The target is an integrase DNA-binding domain-containing protein from Acinetobacter.

Target sequence: MRRTYFTEKLIPQKYQKVVVPLTDTKIKKTKADPNKIQKLSDGKGLFLMIAKNKEKFWRFSYARPYTKKRNSISFGNYPIIDLAEARQRRNEACSLLAQNIDPQVEKPRV

Starting minibinder sequence: SLEDLSPEEARKIFIKLLKDLAEKNKGDKDAVKYLKKIIKYADEMGDDNFEFVMKYVKNVENKSKKEIKDLAEFMDLIMDPDQ

Predicted starting complex, target first:
């Protein structure tokens, strides 16, 4: 049996957001903007941050265990850290989060 | 300069400079709003993220309104990024 066609039309536009995974081609072709810092998402918390000076940084966005506050950590610089390695680091961080372990390593403030 | 100091020392100086800049800009509600957010993030941010930000911050005491806004947006990406 088919679903009614009306049900699908009533879904708000914001629930239809799709993240297209990155490719090396897109990363290489995206130029820095001298006026803003850019974010290119790969999904599942991984994104590439493109600074105004053309440097490209891997970051991982997540909710901290217990407090649920948003945070991000660095996975290193592109292209030294390539897309495949960045994805592996994301998978490792996701595994830690599944165990309620914060993947961020911080030095004490003192 | 800030990059030669420990994270704790650099953080204290950075926050002081931002508070001074907020006083200089007290007539501009938008600039003060951005500066309050930057100060809050600098206080809450871990040492690794703070050191990352400090690589890209220069001339704190002389930042324009646009540069203040840009810094707030940069720190938003670190402390409150989209999922």
């Amino acid at each position: 049996m088919r679903r009614t066609y009306f049900t699908e039309k009533l879904i708000p536009q914001k629930y239809q957001k799709v993240v297209v995974p990155l490719t090396d081609t897109k990363i290489k072709k995206t130029k820095a903007d001298p006026n803003k810092i850019q974010k290119l998402s790969d999904g599942k918390g991984l994104f590439l941050m493109i600074a105004k000076n053309k440097e490209k940084f891997w970051r991982f966005s997540y909710a901290r265990p217990y407090t649920k506050k948003r945070n991000s950590i660095s996975f290193g610089n592109y292209p030294i850290i390539d897309l495949a390695e960045a994805r592996q680091r994301r998978n490792e961080a996701c595994s830690l989060l599944a165990q309620n372990i914060d993947p961020q390593v911080e030095k004490p403030r003192v | 300069s800030l990059e030669d100091l420990s994270p704790e020392e650099a953080r204290k100086i950075f926050i002081k400079l931002l508070k001074d800049l907020a006083e200089k800009n007290k007539g501009d509600k938008d600039a003060v709003k951005y500066l309050k957010k930057i100060i809050k993030y600098a206080d809450e941010m871990g040492d690794d993220n703070f050191e990352f930000v400090m690589k890209y911050v220069k001339n704190v005491e002389n930042k324009s309104k646009k540069e203040i806004k840009d810094l707030a947006e940069f720190m938003d990406l670190i402390m409150d990024p989209d999922q």

Every structure and effect described here is a computed prediction, and none rests on a binding measurement.

## Variant 1: M45D

With M45D, predicted binding is much weaker than for the starting design, which remains the incumbent. The binder's Met45 lies in a loop and only grazes the target's Arg109. Aspartate might seem a natural partner for an arginine, yet the variant has no reliably placed complex. Losing so slight a contact does not explain the result.

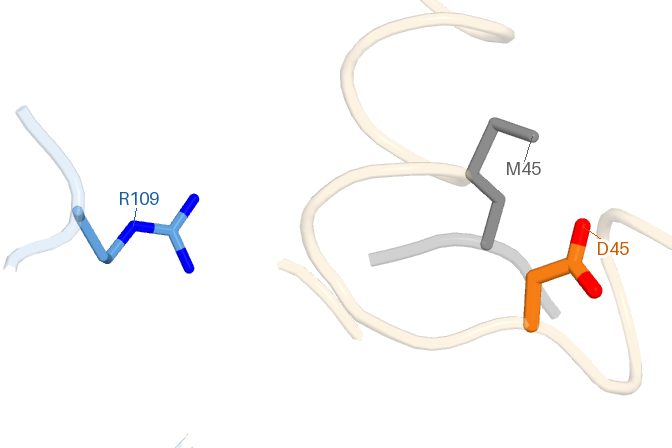
M45D near the target's Arg109, with the old side chain in gray, the new one in orange and target residues in blue. Each close-up shows one of several predicted models, with close polar atoms joined by dashes; the discussion ignores those that don't recur across predictions.

## Variant 2: D43Y/D48N

Computed binding goes up with D43Y/D48N, and this variant becomes the incumbent. In the binder's third helix, Asp48 makes a backbone hydrogen bond to the target's Glu106 but also puts a negative charge beside it. Asn48 hydrogen-bonds to and rests against that glutamate, plausibly without the repulsion. In the second helix, Tyr43 gives up the backbone hydrogen bond from Asp43 to the target's Arg109 and only brushes Arg109 and Val110. This comparison alone cannot divide the credit.

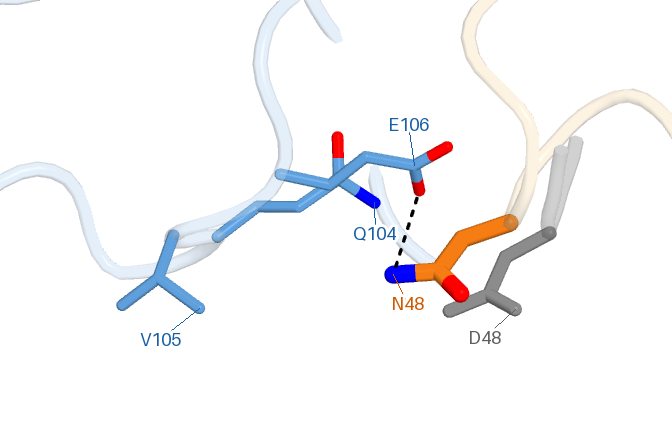
D48N beside the target's Gln104, Val105 and Glu106.

## Variant 3: E44F/I78R

The E44F/I78R variant is predicted to bind far more weakly and is dropped. The binder's Glu44 has only a glancing contact with the target's Arg109 and Val110, while Ile78, in the fourth helix, leans on the target's Arg59 and makes a backbone hydrogen bond to Ser72. The variant finds no dependable binding position. An arginine next to Arg59 could be repelled, but Phe44 may also be responsible.

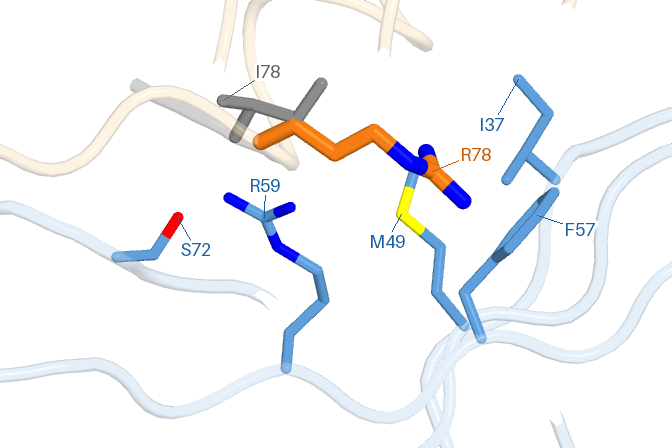
I78R, with the variant overlaid on the earlier pose, among the target's Ile37, Met49, Phe57, Arg59 and Ser72.

## Variant 4: E44R/N49M

Predicted binding is weaker with E44R/N49M, so the incumbent stays. The binder's Asn49, in the third helix, hydrogen-bonds to the target's Arg59 and the backbone of Ser72. A methionine side chain cannot replace those bonds. The binder docks differently, with Met49 lying against the target's Arg70, Asn71 and Ser72, and Arg44 forming a backbone-to-backbone hydrogen bond with Arg70. Loss of a polar anchor is a possible cause, though neither mutation is isolated.

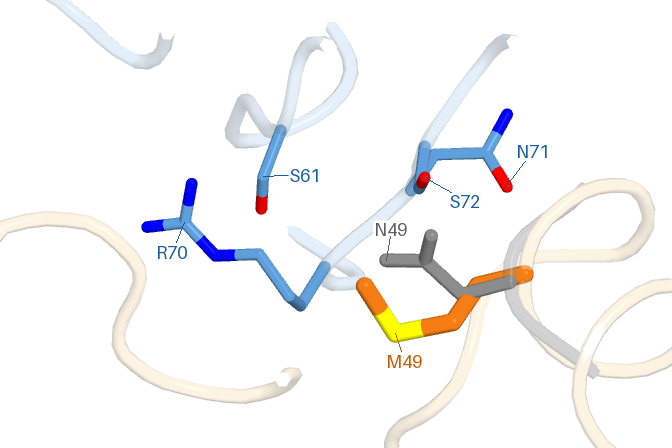
N49M, with the old binder overlaid on the new pose, near the target's Ser61, Arg70, Asn71 and Ser72.

## Variant 5: E44D/D70M

E44D/D70M leaves computed binding about the same and is not carried forward. The binder's Asp70, in the fourth helix, forms a salt bridge with the target's Lys52. Met70 loses that bridge but still touches Lys52 and spreads along the target from Pro34 to Ile37. Asp44 has no lasting contact. The wider packing, along with new polar contacts such as a salt bridge from the binder's Glu51 to the target's Lys107, may offset the loss.

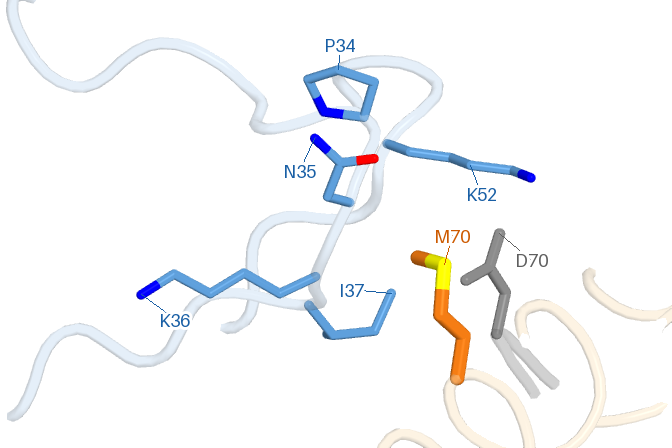
D70M beside the target's Pro34, Asn35, Lys36, Ile37 and Lys52.

## Variant 6: S6P

For S6P, predicted binding is essentially unchanged, and the incumbent is kept. Position 6 is in a loop near the binder's N-terminus, where neither serine nor proline keeps contact with the target. The binder's Glu51 gains a salt bridge to the target's Lys107, and Asn48 a hydrogen bond to the backbone of the target's Val105, with no evident benefit.

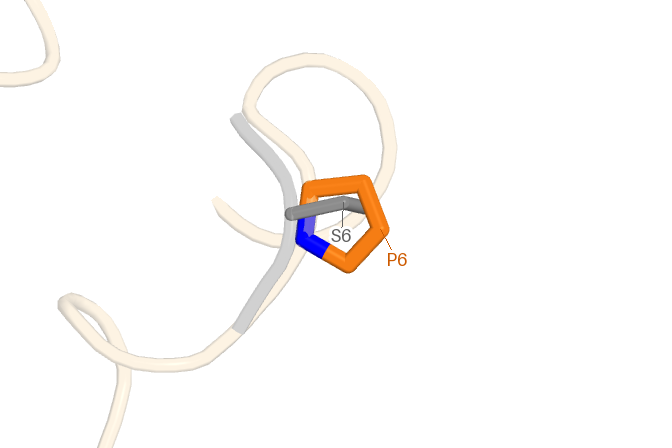
S6P, with no target residue near enough to be drawn.

## Variant 7: N48D

N48D makes computed binding go down, so Asn48 is retained. The mutation restores the binder's original aspartate while leaving Tyr43 in place. The hydrogen bond and packing with the target's Glu106 disappear, and two negative charges are neighbors again. This supports a contribution from Asn48 in variant 2, probably because a neutral amide can donate a hydrogen bond to the glutamate without repelling it.

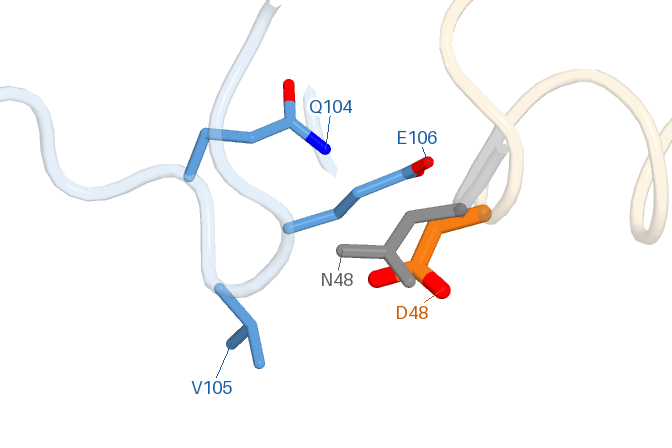
N48D next to the target's Gln104, Val105 and Glu106.

## Variant 8: N49L/D82E

The N49L/D82E variant is predicted to bind more weakly and is set aside. In the incumbent, Asp82 in the binder's C-terminal loop forms salt bridges with the target's Lys39 and Arg70 and a hydrogen bond with Ser61. The variant adopts another pose, where Glu82 merely skims the target's Lys17. Leu49 sits against the target's Arg70 and Asn71, without the asparagine's bonds to Arg59 and Ser72. Both hydrophobic replacements of Asn49 thus accompany a changed pose, though each comes with another mutation.

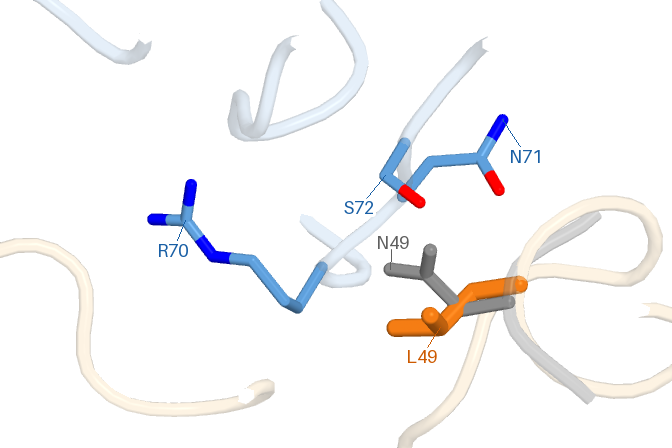
N49L, with the old binder overlaid on the new pose, near the target's Arg70, Asn71 and Ser72.

## Variant 9: F52H/P81R

Computed binding goes down sharply with F52H/P81R, and neither mutation is kept. Phe52, in the binder's third helix, lies across the target's Phe57, Arg59 and Ser74. Pro81, in the C-terminal loop, rests on the target's Phe47 and Ser61 and makes a backbone hydrogen bond to Lys39. The variant cannot be placed with confidence. Histidine is more polar than phenylalanine, and arginine brings positive charge to a basic area, so either could be the cause.

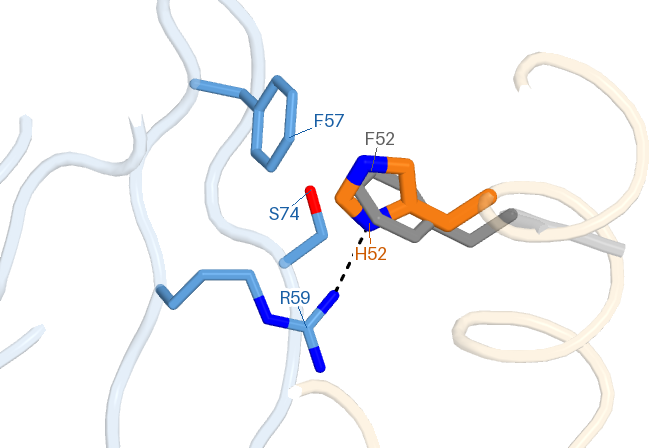
F52H beside the target's Phe57, Arg59 and Ser74.

## Variant 10: N48Y

With N48Y, predicted binding is much weaker, and the incumbent stands. The binder's Asn48 fits against the target's Glu106 and hydrogen-bonds to it, whereas tyrosine leaves the complex without a well-defined arrangement. The ring may be too bulky here. Together with the aspartate result, this suggests that the site prefers a compact, neutral, polar side chain.

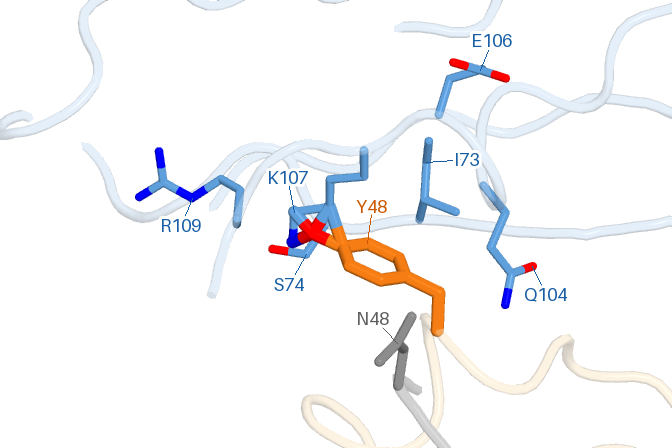
N48Y among the target's Ile73, Ser74, Gln104, Glu106, Lys107 and Arg109.

## Variant 11: L77M

The L77M variant is predicted to bind much more tightly and becomes the incumbent. In the binder's fourth helix, Leu77 sits against the target's Ile37, Lys39 and Met49. Met77 keeps these contacts and also reaches Phe47, so a longer, unbranched side chain may fit this largely hydrophobic strand surface better. The binder also gains a salt bridge from Glu73 to the target's Lys52 and a backbone hydrogen bond from Tyr43 to the target's Arg109, which may share in the effect.

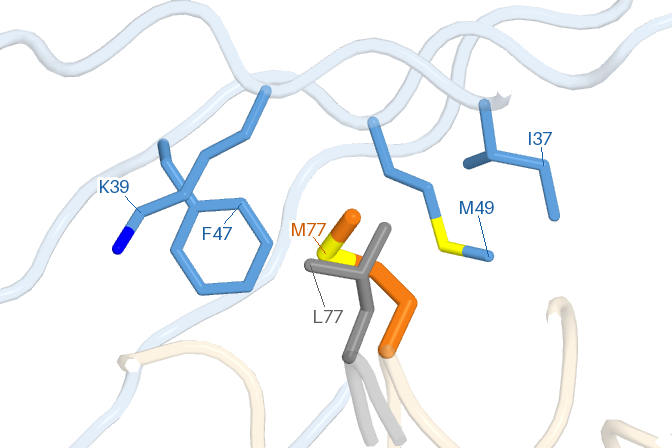
L77M against the target's Ile37, Lys39, Phe47 and Met49.

## Variant 12: F74M

Predicted binding is far weaker with F74M, which is discarded. The binder's Phe74, about a helical turn from Met77, presses against the target's Ile37, Met49 and Phe57. Met74 only grazes the first two and no longer meets Phe57. Methionine is hydrophobic too, but it apparently cannot stand in for the broad, rigid face of the ring.

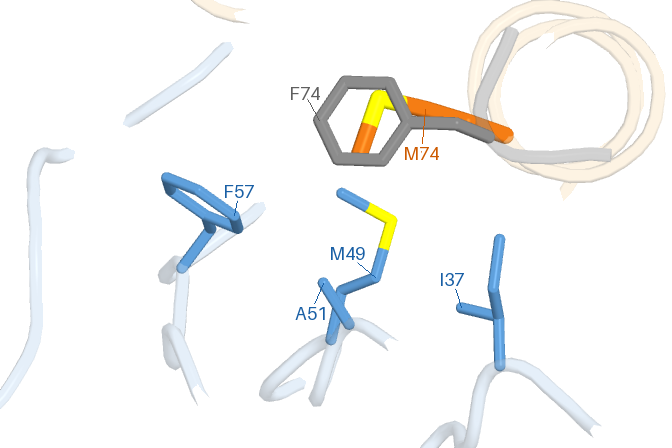
F74M among the target's Ile37, Met49, Ala51 and Phe57.

## Variant 13: E73K

E73K sends computed binding down steeply, so Glu73 stays. This glutamate in the binder's fourth helix forms a salt bridge with the target's Lys52, while Lys73 makes no persistent contact. Nearby, the binder's Asp70 stops packing against Lys52, and Phe74 loses touch with the target's Phe57. Reversing the charge probably removes an attraction and unsettles the neighboring packing.

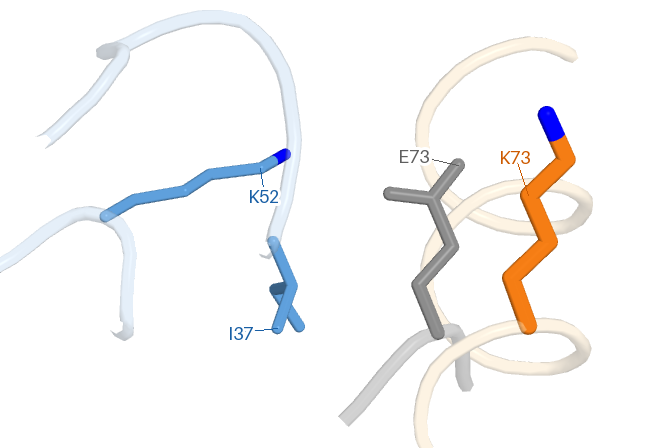
E73K near the target's Ile37 and Lys52.

## Variant 14: P81I

The P81I variant is predicted to bind much more weakly and is not adopted. The binder's Pro81 rests on the target's Phe47 and makes a backbone hydrogen bond to Lys39. Ile81 turns instead to the target's Ser61, Arg70 and Ser72. The binder also loses the salt bridge from Asp82 to Lys39 and the contact of Met77 with Phe47. Proline restricts the backbone, and may hold this loop in the shape that those interactions need.

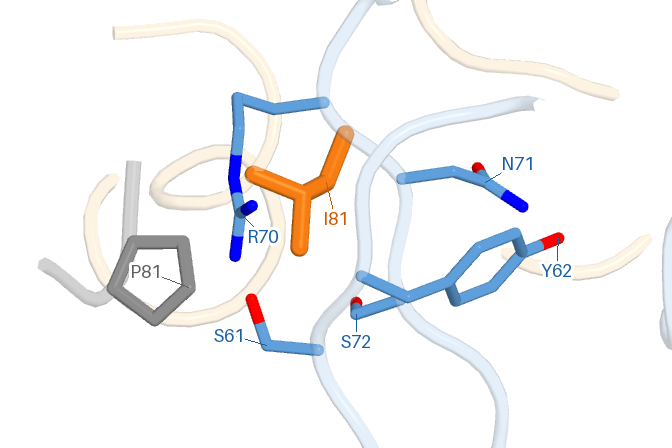
P81I, with the old binder overlaid on the new pose, near the target's Ser61, Tyr62, Arg70, Asn71 and Ser72.

## Variant 15: D70R

With D70R, computed binding goes down by a large margin, leaving the incumbent in place. The binder's Arg70 still touches the target's Lys52, but like charges now meet where Asp70 forms a salt bridge. Since neutral methionine is tolerated in variant 5, alongside E44D, the added positive charge probably matters more than the missing bridge.

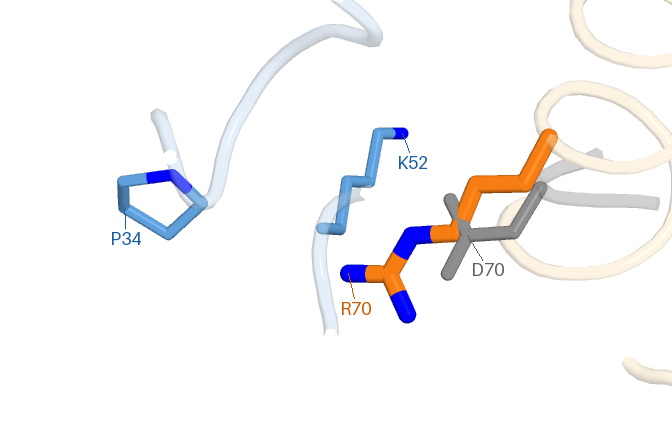
D70R beside the target's Pro34 and Lys52.

## Variant 16: I78V

Predicted binding is stronger with I78V, and the variant takes over as the incumbent. The binder's Val78 keeps the backbone hydrogen bond to the target's Ser72 but lacks isoleucine's contact with Arg59. Meanwhile the binder's Phe74 extends its packing to the target's Ala51. Removing a methyl group may let the fourth helix settle more comfortably, although the contacts only hint at this.

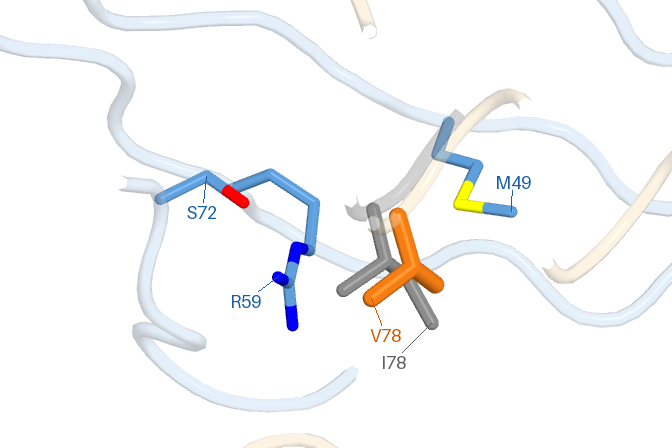
I78V near the target's Met49, Arg59 and Ser72.

## Variant 17: F74W

For F74W, predicted binding is much weaker, and Phe74 is retained. The binder's Trp74 touches the same target residues as phenylalanine: Ile37, Met49, Ala51 and Phe57. Those contacts therefore do not explain the drop. The larger ring may disturb the fit elsewhere, since the binder's Phe52 loses the target's Ser74, and Asp82 loses its salt bridge to the target's Lys39.

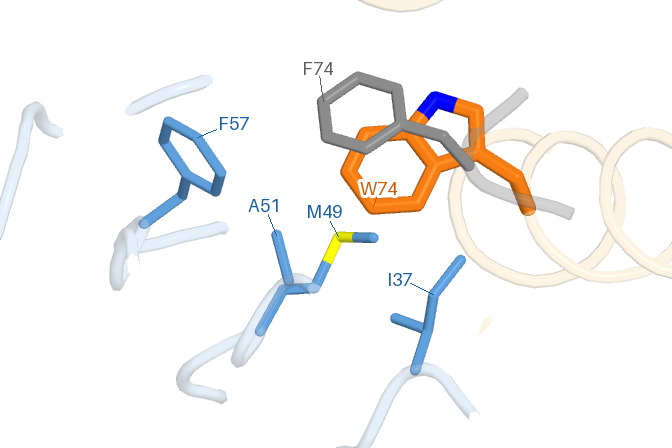
F74W against the target's Ile37, Met49, Ala51 and Phe57.

## Variant 18: V78A

Computed binding goes down with V78A, so the incumbent keeps valine. The binder's Ala78 retains the backbone hydrogen bond to the target's Ser72, adds one to Arg59 and touches Met49. These gains offer no explanation for the outcome. Valine may simply be the best size of those tried, with isoleucine somewhat crowded and alanine leaving space unfilled.

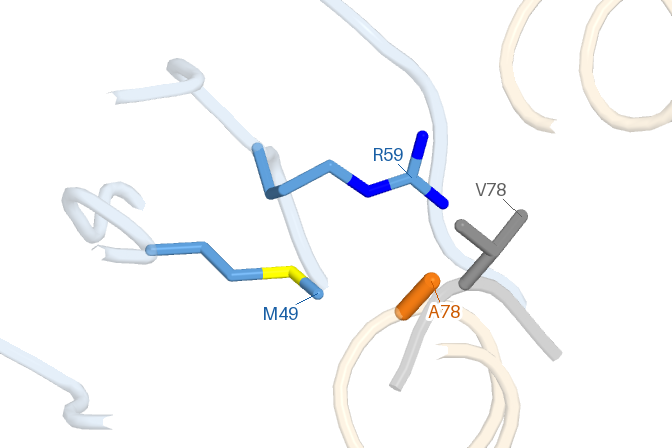
V78A near the target's Met49 and Arg59.

## Variant 19: F74Q

The F74Q variant is predicted to bind far more weakly and is dropped. The binder's Gln74 keeps contact with the target's Ile37 but loses Met49, Ala51 and Phe57. The pose shifts, and the salt bridge from the binder's Glu73 to the target's Lys52 breaks. A polar amide is a poor match for this hydrophobic patch. With methionine and tryptophan also falling short, the site seems to select for phenylalanine's shape as well as its nonpolar character.

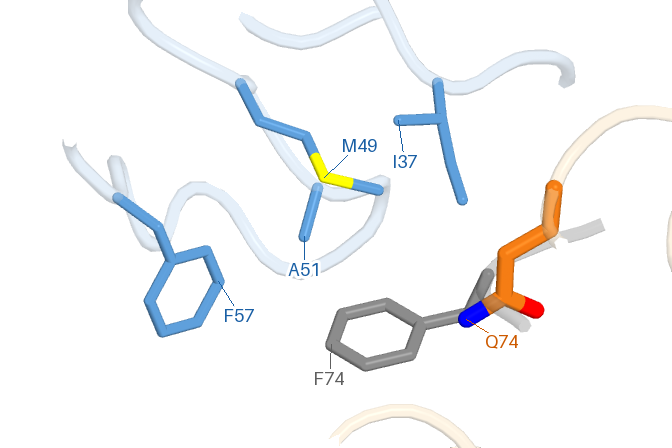
F74Q among the target's Ile37, Met49, Ala51 and Phe57.

## What the target favors

The best design overall is variant 16, which carries D43Y/D48N/L77M/I78V. Its predicted binding is much stronger than that of the starting design, and its interface is modelled with confidence.

Final sequence: SLEDLSPEEARKIFIKLLKDLAEKNKGDKDAVKYLKKIIKYAYEMGDNNFEFVMKYVKNVENKSKKEIKDLAEFMDMVMDPDQ

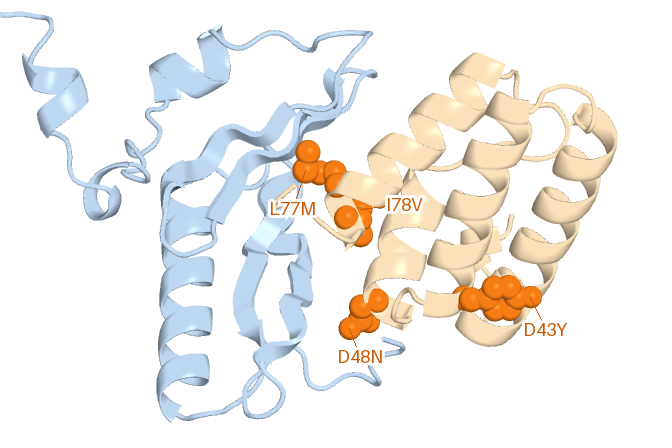
The final complex, with the target in pale blue, the binder in pale orange and side chains that differ from the start as orange spheres.

The predictions favor a closely fitted hydrophobic center on the target's strands. The binder's Phe74 covers the target's Ile37, Met49, Ala51 and Phe57, and a flexible Met77 lies beside it on Ile37, Lys39 and Met49. Position 78 does best with a modest side chain, valine, with a backbone hydrogen bond to the target's Ser72. The binder's Phe52 extends the packing over the target's Phe57, Arg59 and Ser74, though it is never changed alone.

Around this center, the predictions favor acidic partners for the target's basic residues: Glu73 and Asp70 for Lys52, and Asp82 for Lys39 and Arg70, with methionine apparently tolerated at position 70. Proline suits the binder's loop at position 81, over the target's Phe47. Asparagine is preferred at binder position 48, which is near the target's Glu106 and in the final model rests on Gln104. It also appears to suit position 49, where it bonds to the target's Arg59 and Ser72. The evidence for Asn49 and Asp82 comes only from paired mutations, and Tyr43 has no demonstrated benefit of its own.

The predictions argue against positive charge at binder positions 70 and 73, negative charge or a bulky ring at 48, and any of the tested replacements for Phe74 or Pro81. They also disfavor aspartate in place of Met45, even though that residue hardly meets the target.